The target is a DUF937 domain-containing protein from Thermaceae, and the sequence used here may be just one domain of it. Its binding site is almost entirely helical, a stretch of small and aliphatic side chains with lysines and glutamines alongside. Every structure and outcome below was predicted by computation, and none comes from an assay.

Target sequence: MGMLDDLLKGAAGAGLVAVATKLINDNGGLGGLMDKFQKGGLGAVFGSWVSTGQNQPVSPDQVQQIVGSDQIAQIAAKLGLPADQVVAHLSQLLPQVVDKLTPNGQVSQASQEVDPNVIHQMLSQS

The starting design was this 81-residue minibinder: SPEEEAAFLYAILRGFLQGLLEGFRRAMRRMRSARARRRLRRDVLRHLRAMRRRDRRAEGPGNAEMDALFAEYIRRIEAVP

Modelled complex:
Amino acid sequence: MGMLDDLLKGAAGAGLVAVATKLINDNGGLGGLMDKFQKGGLGAVFGSWVSTGQNQPVSPDQVQQIVGSDQIAQIAAKLGLPADQVVAHLSQLLPQVVDKLTPNGQVSQASQEVDPNVIHQMLSQS
Amino acid sequence: SPEEEAAFLYAILRGFLQGLLEGFRRAMRRMRSARARRRLRRDVLRHLRAMRRRDRRAEGPGNAEMDALFAEYIRRIEAVP
Repeated sequence: MGMLDDLLKGAAGAGLVAVATKLINDNGGLGGLMDKFQKGGLGAVFGSWVSTGQNQPVSPDQVQQIVGSDQIAQIAAKLGLPADQVVAHLSQLLPQVVDKLTPNGQVSQASQEVDPNVIHQMLSQS
Repeated sequence: SPEEEAAFLYAILRGFLQGLLEGFRRAMRRMRSARARRRLRRDVLRHLRAMRRRDRRAEGPGNAEMDALFAEYIRRIEAVP
């Protein structure tokens, strides 16, 4: 009877990858997102996700600051998750998405739409 | 804007439903018991139909598009061998 719960957990993760990719796409790609983090005082944190070294964490409070409380509540309602779980999951997921999108340690300035299904598949393969 | 909000929530729901479909396909390929396969399909469909009912009652932006998305993925779940 845990199989449905396992499927729903994975599906929720796939939905949250869509949130992470929308955050990237809405800011004009990774370059624009990087600028947003720099303006928020988080440039070093974002830079660690791009580099090939260790990723520095981002807190749930910092994620909420970047995304916004109203949007977090809407995501939570749509996915059937508590809002604190949404921010906690996003704080873990966002560095991974950025890392997978920057395998050579570089951020492109060109705006390109990121496919959340591709990102989700990349994250589930390792 | 309501249009941007609807597009965002639509993308989230589509990601969730696509992930659920892919996980369901994998689980069904691994299961040998016909009874277990029928039960999992029933449980997944019950969950999706409950989500659809809640979404209809919320009357948010993009209701028609999201309802169609639920209908599409319910059909896909039903069609998995």

The binder's first helix made most of the contacts, laying F8, L9, I12, F16, L20 and F24 along a surface that included the target's L7, A11, V19, I75 and L79. From its second helix, L40 and H47 reached the target's N-terminal region. On the polar side, binder E5 hydrogen-bonded to target Q74, and binder D55 formed a salt bridge with target K78. Each step was made on the best design so far and compared with it, and all replacements were in the binder.

The first step combined F8G, A11E, R39E and M66K, and predicted affinity decreased. Binder F8 had rested against the target's V19, K22, Q71 and I75, whereas glycine only grazed K22. The new K66 put a positive charge beside the target's positive K78. Binder position 11 stayed at the margin near target A18, and position 39 had no stable contact. The lost ring and the charge repulsion were both plausible causes, but this step could not separate them.

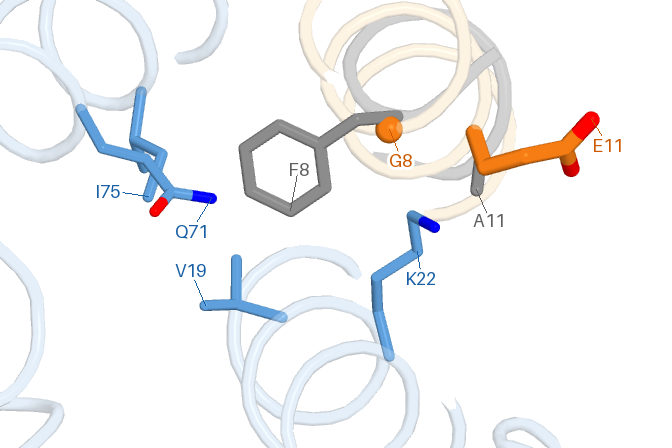
F8G and A11E near target V19, K22, Q71 and I75, with old side chains in gray, new ones in orange and target residues in blue. Only one of the repeated predictions is pictured each time, with dashes for its possible hydrogen bonds; the text counts only contacts that most of the models share.

With F16W, computed binding stayed about level. Tryptophan kept the phenylalanine's contacts with target A11 and L79 and exchanged A12 for L8, while binder F8 traded target V19 for L23. The pocket apparently accepted a larger aromatic ring without rewarding it, and F16 stayed.

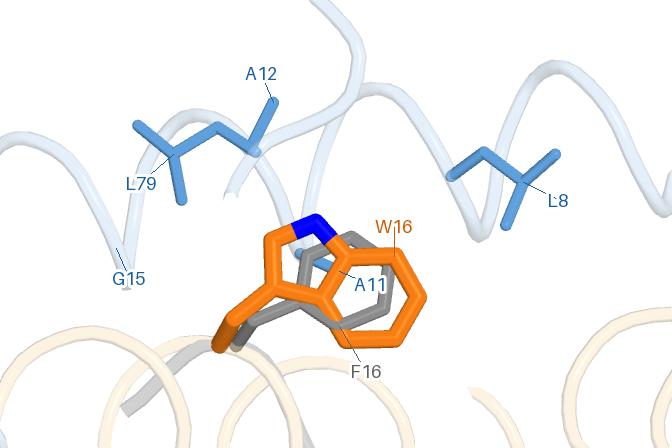
F16W with target L8, A11, A12, G15 and L79.

Next came E5Q, which left predicted affinity essentially unchanged. Glutamine preserved the hydrogen bond to target Q74 but no longer packed against that residue. An amide can pair with another amide without needing a charge, which may explain the even trade. The replacement was not kept.

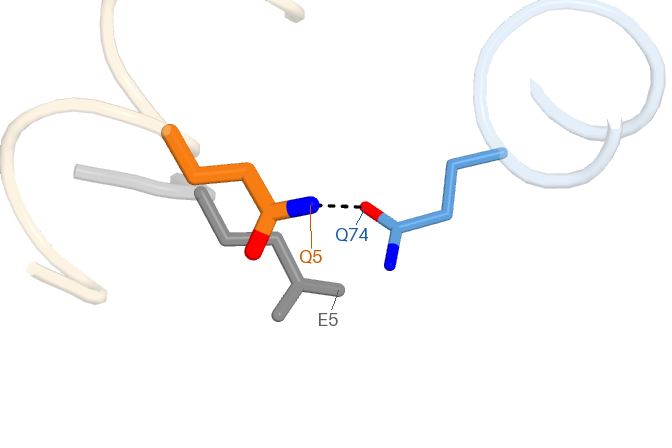
E5Q beside target Q74.

After I12D, predicted affinity was far lower. Binder I12 had sat among the target's V19, I75 and L79, and the aspartate variant could not be placed on the target with confidence. Burying a carboxylate among hydrocarbon side chains strips away its water and offers no partner in return, the likely reason for the loss.

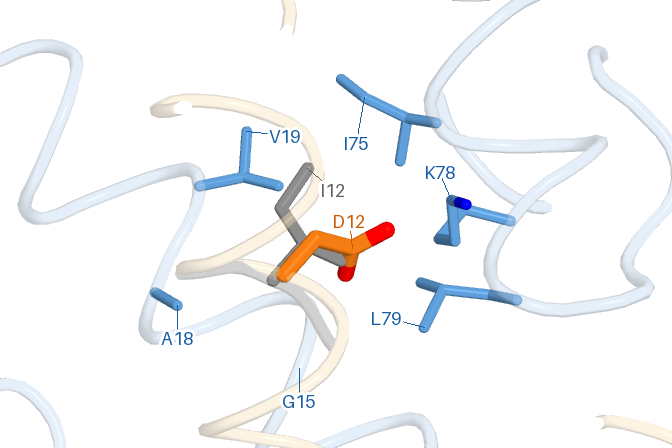
I12D laid onto the earlier design's pose, among target residues including V19, I75 and L79.

L9V sent computed binding down. Leucine had spanned target Q74 and K78, but the shorter valine reached only K78. Binder F8 also lost target I75, although binder I12 picked up target G15. Reach probably mattered here, and valine's branching close to the backbone also suits a helix less well.

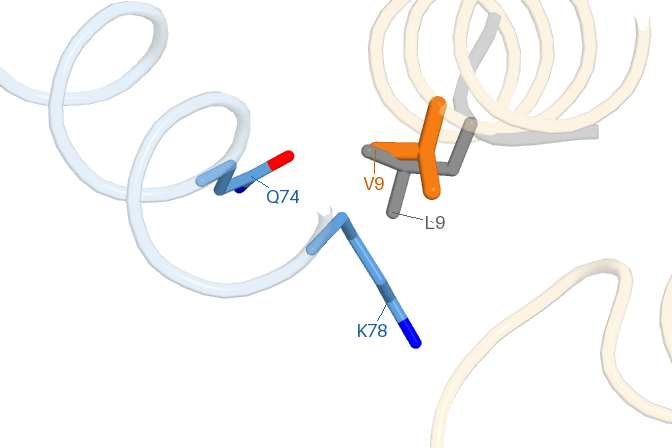
L9V next to target Q74 and K78.

The following step brought I12Q, L13G, D43E and D55E together, and predicted affinity was lower. Binder Q12 still lay against target V19 and L79, but it lost I75 and put a polar amide into a nonpolar patch. Binder E55 failed to keep the salt bridge to target K78, despite having the same charge as aspartate. Glycine at 13 gave up a faint contact with that lysine, and position 43 still just brushed target L4. Several of these changes could have contributed.

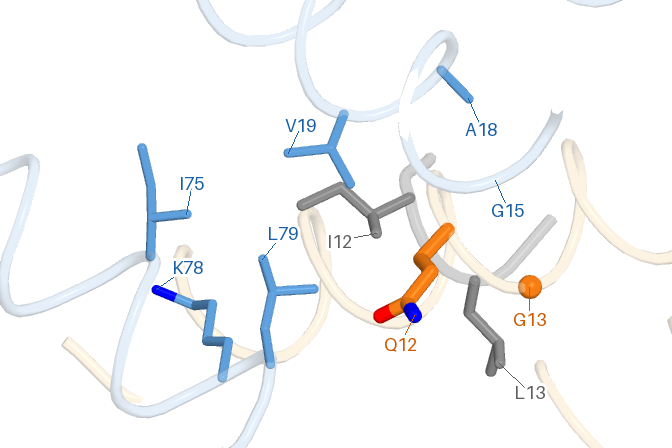
I12Q and L13G near target V19, I75, K78 and L79.

When L13I, L20F, G23H and D43Y were made together, predicted affinity decreased sharply. No reliable binding arrangement emerged, so only the old contacts offered clues. Binder L20 had fitted against target L7 and A11, while binder G23, D43 and L13 lay at the fringes of target L7, L4 and K78, respectively. Adding bulk at 20, 23 and 43 may have crowded the target's N-terminal helix, though no single replacement could be blamed.

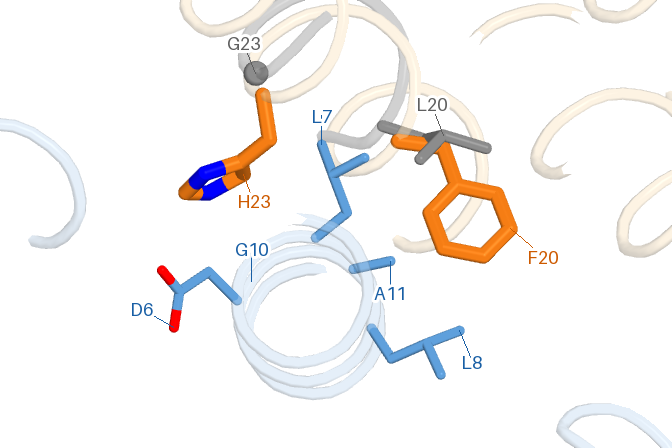
L20F and G23H by target D6, L7, L8, G10 and A11.

A11E was then tried alone, and predicted affinity increased. Like the alanine, the glutamate only skimmed target A18, so its own contacts did not explain the gain. The differences appeared elsewhere: binder I12 met target G15, binder M51 settled against target L79, and binder E22 hydrogen-bonded to target H120. A subtle reseating of the binder was one possible cause. This became the best design so far, and it suggested that the first step's loss had come from the other replacements.

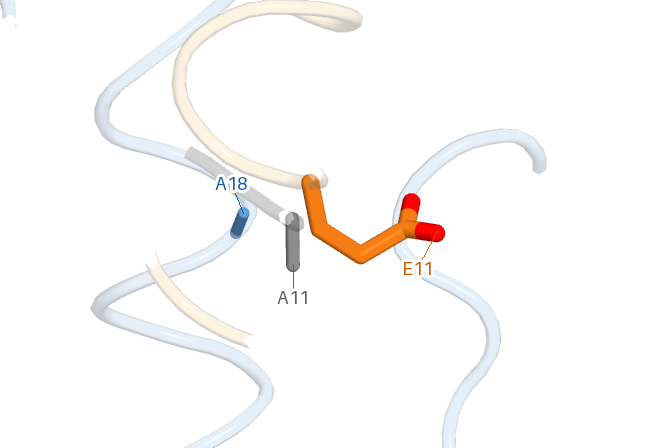
A11E near target A18.

At the same position, E11I made computed binding go down steeply. Isoleucine had just as little contact with target A18. The bond from binder E22 to target H120 disappeared, while binder R54 gained one to the backbone of target A77, changes that hardly accounted for so large a drop. Since alanine and glutamate had both fared better, a branched hydrophobic residue may have been a poor match for this edge of the helix.

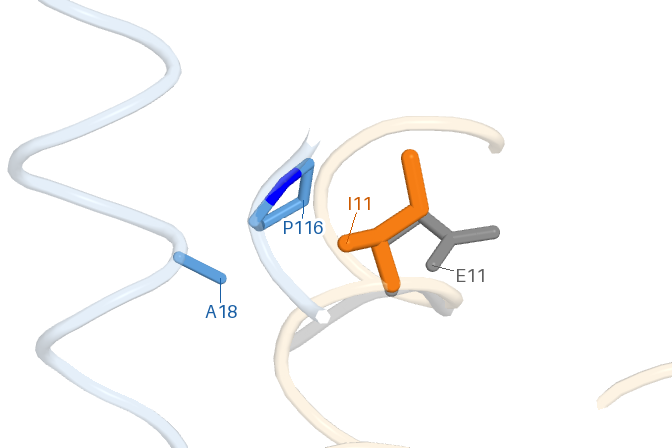
E11I with target A18 and P116.

Predicted affinity was also much lower with V44W. Binder V44 had been in slight contact with target L4 and L7, whereas tryptophan pressed against L7, L8 and A11, and the whole binder shifted. Binder F8 lost target V19 and binder I12 lost target G15 and I75, as they moved toward target D26 and K22, respectively. The large ring seemed to act as a wedge, gaining local contact at the expense of the central packing.

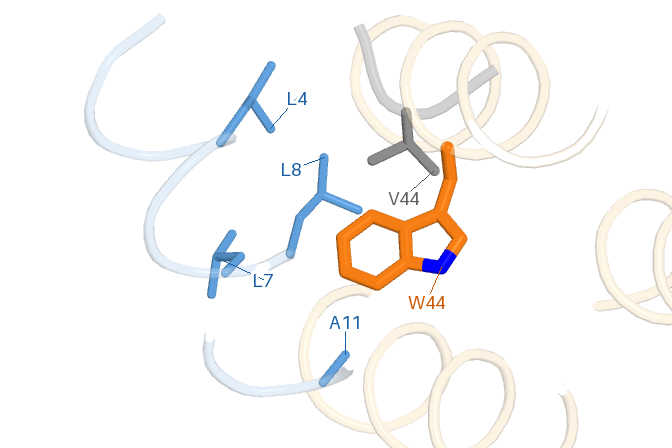
V44W against target L4, L7, L8 and A11.

The next step, I12N, G23Y, L40N and M51V, produced a large decrease in predicted affinity. The variant had no dependable placement on the target. Asparagines had replaced both I12, in the central hydrophobic patch, and L40, which had covered target M3 and L7. Tyrosine added bulk close to target L7, and valine shortened the side chain that had reached target L79. Any of these could have been costly, and the change at 12 echoed the earlier trouble with aspartate.

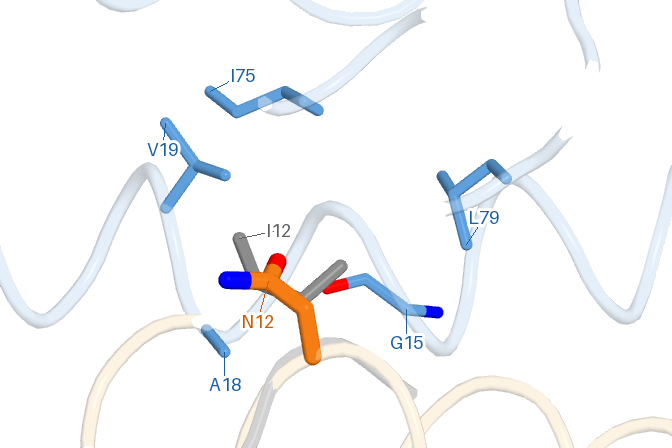
I12N laid onto the earlier design's pose, with target G15, A18, V19, I75 and L79.

E5Q returned, now in the design carrying E11, and computed binding went up. In this background binder E5 had only grazed target Q74. Glutamine packed against it and hydrogen-bonded to both Q74 and target Q71, perhaps helped by an amide's ability to donate as well as accept hydrogen bonds. The bond between binder E22 and target H120 was lost, so it was evidently dispensable. Q5 joined E11 in the best design so far, showing that a replacement can be neutral in one background and useful in another.

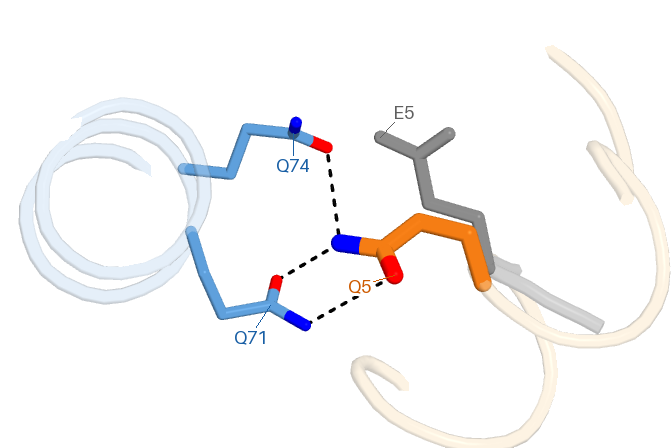
E5Q with target Q71 and Q74.

Combining the reversal Q5E with E22A, M31L and N63S gave lower predicted affinity. Binder E5 held on to target Q74 but lost the bond to Q71. Alanine at 22 dropped a faint contact with target H120, leucine at 31 gained target M3, and position 63 stayed off the interface. The result agreed with the preceding step's preference for glutamine, although the other replacements may have played a part.

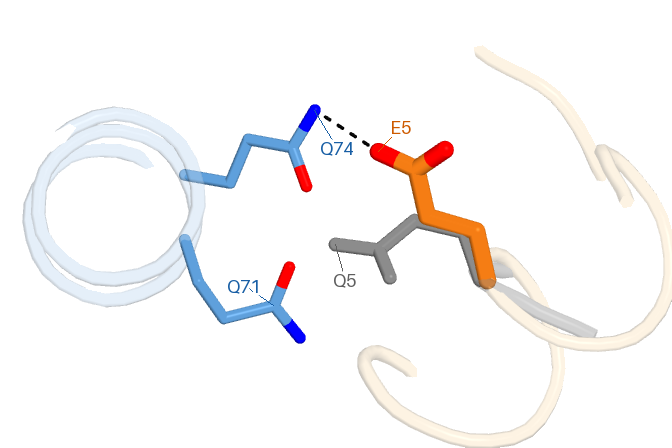
Q5E beside target Q71 and Q74.

With R54A alone, predicted affinity decreased substantially. The arginine had only lightly touched target A77, L79 and G80, where a helix runs into a loop. Alanine made no lasting contact, and binder Q5 lost its bond to target Q71. Such light contacts did not fully explain the drop. One possibility was that the positive charge complemented the exposed backbone carbonyls at the helix end and steadied the binder.

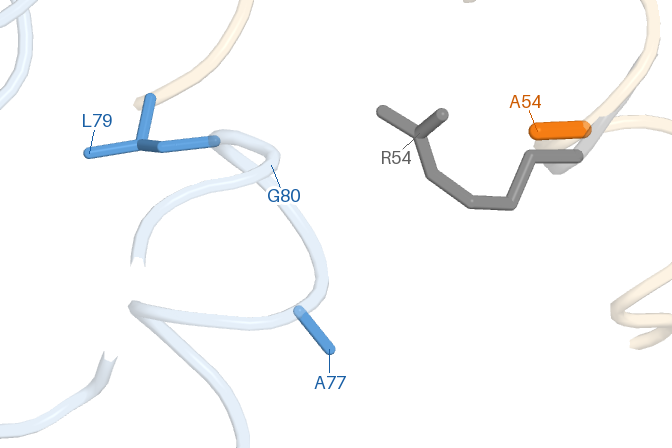
R54A near target A77, L79 and G80.

G15F made little difference to computed binding. Binder G15 had been marginally in touch with target A11, A14 and G15, while phenylalanine extended to target A18, P116, N117 and H120. There was room for a ring, but covering this partly polar patch apparently brought no net benefit, and the replacement was not retained.

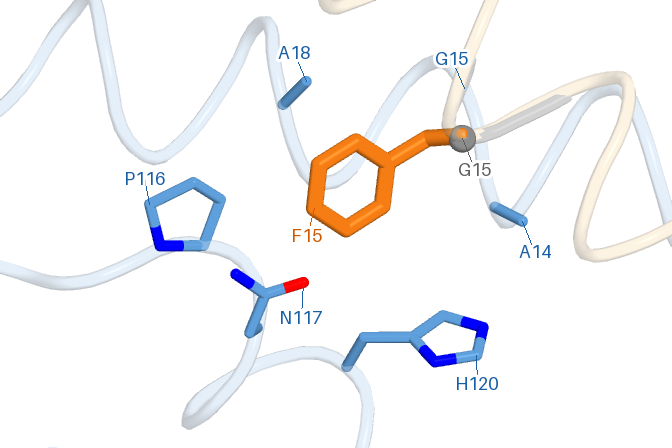
G15F with target A18, P116, N117 and H120.

For R14H, A27K, V44E and R54Y together, predicted affinity was far lower. The complex could not be modelled with confidence. Binder A27 and V44 had bordered the target's hydrophobic M3, L4 and L7, an unpromising setting for charged side chains. The step also removed R54, whose loss had already been costly, and R14, which had brushed target N117. Their individual shares were unknown.

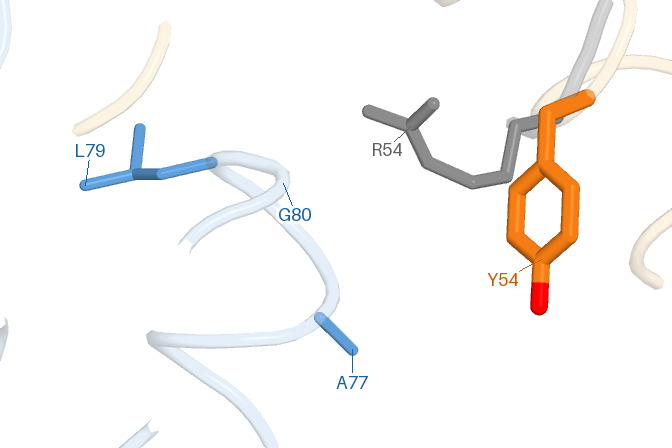
R54Y laid onto the earlier design's pose, near target A77, L79 and G80.

With I12V, G15F, G60D and E78R, predicted affinity increased. Binder V12 lost target I75 but kept G15, V19 and L79, leaving that patch nonpolar. Binder F15 again covered target A18, P116, N117 and H120. In a binder loop, D60 formed a new salt bridge with target K78, while the binder's own R78 had no stable contact. The salt bridge was an appealing explanation, since G15F alone had been neutral, but G60D was never tried by itself. All four replacements were carried forward.

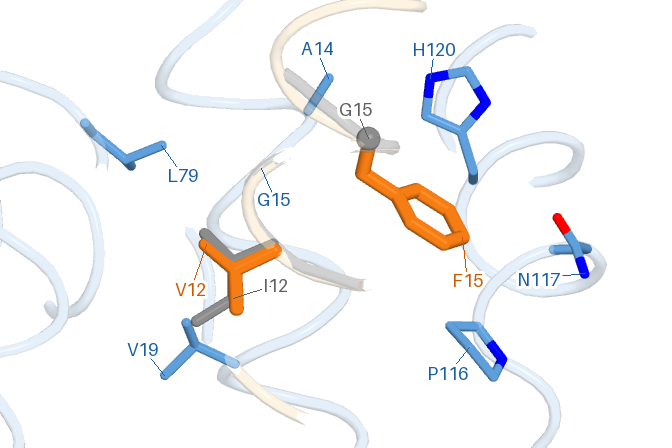
I12V and G15F with target residues including V19, L79, P116, N117 and H120.

That design was the best overall, differing from the start by E5Q, A11E, I12V, G15F, G60D and E78R. Its predicted affinity was far higher than the starting design's, and its interface was modelled with confidence.

Final sequence: SPEEQAAFLYEVLRFFLQGLLEGFRRAMRRMRSARARRRLRRDVLRHLRAMRRRDRRAEDPGNAEMDALFAEYIRRIRAVP

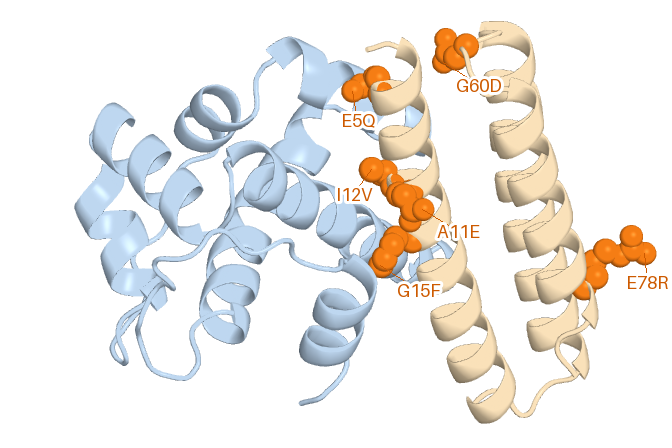
The whole final complex, with the target in pale blue, the binder in pale orange and side chains that differ from the start as orange spheres.

For this target, the predictions favored a hydrophobic stripe along the binder's first helix. It had phenylalanine at 8, leucine at 9, isoleucine or valine at 12 and either phenylalanine or tryptophan at 16, facing target A11, V19, I75 and L79 and their neighbors. Binder L20, F24, L40, H47 and M51 extended the contact, though none was tested alone, and a ring at 15 was tolerated.

Around that stripe, the predictions favored glutamate at binder position 11 and, with it in place, glutamine at 5 for target Q71 and Q74. They also favored keeping R54, which in the final model bonded to the backbone of target A77, and the best design paired target K78 with aspartates at 55 and 60. The replacements to avoid on predicted affinity were aspartate at 12, valine at 9, isoleucine at 11, tryptophan at 44 and alanine at 54. Combined steps gave weaker warnings against losing the ring at 8, putting polar amides at 12, placing positive charge beside target K78, or adding bulk or charge against the target's N-terminal helix.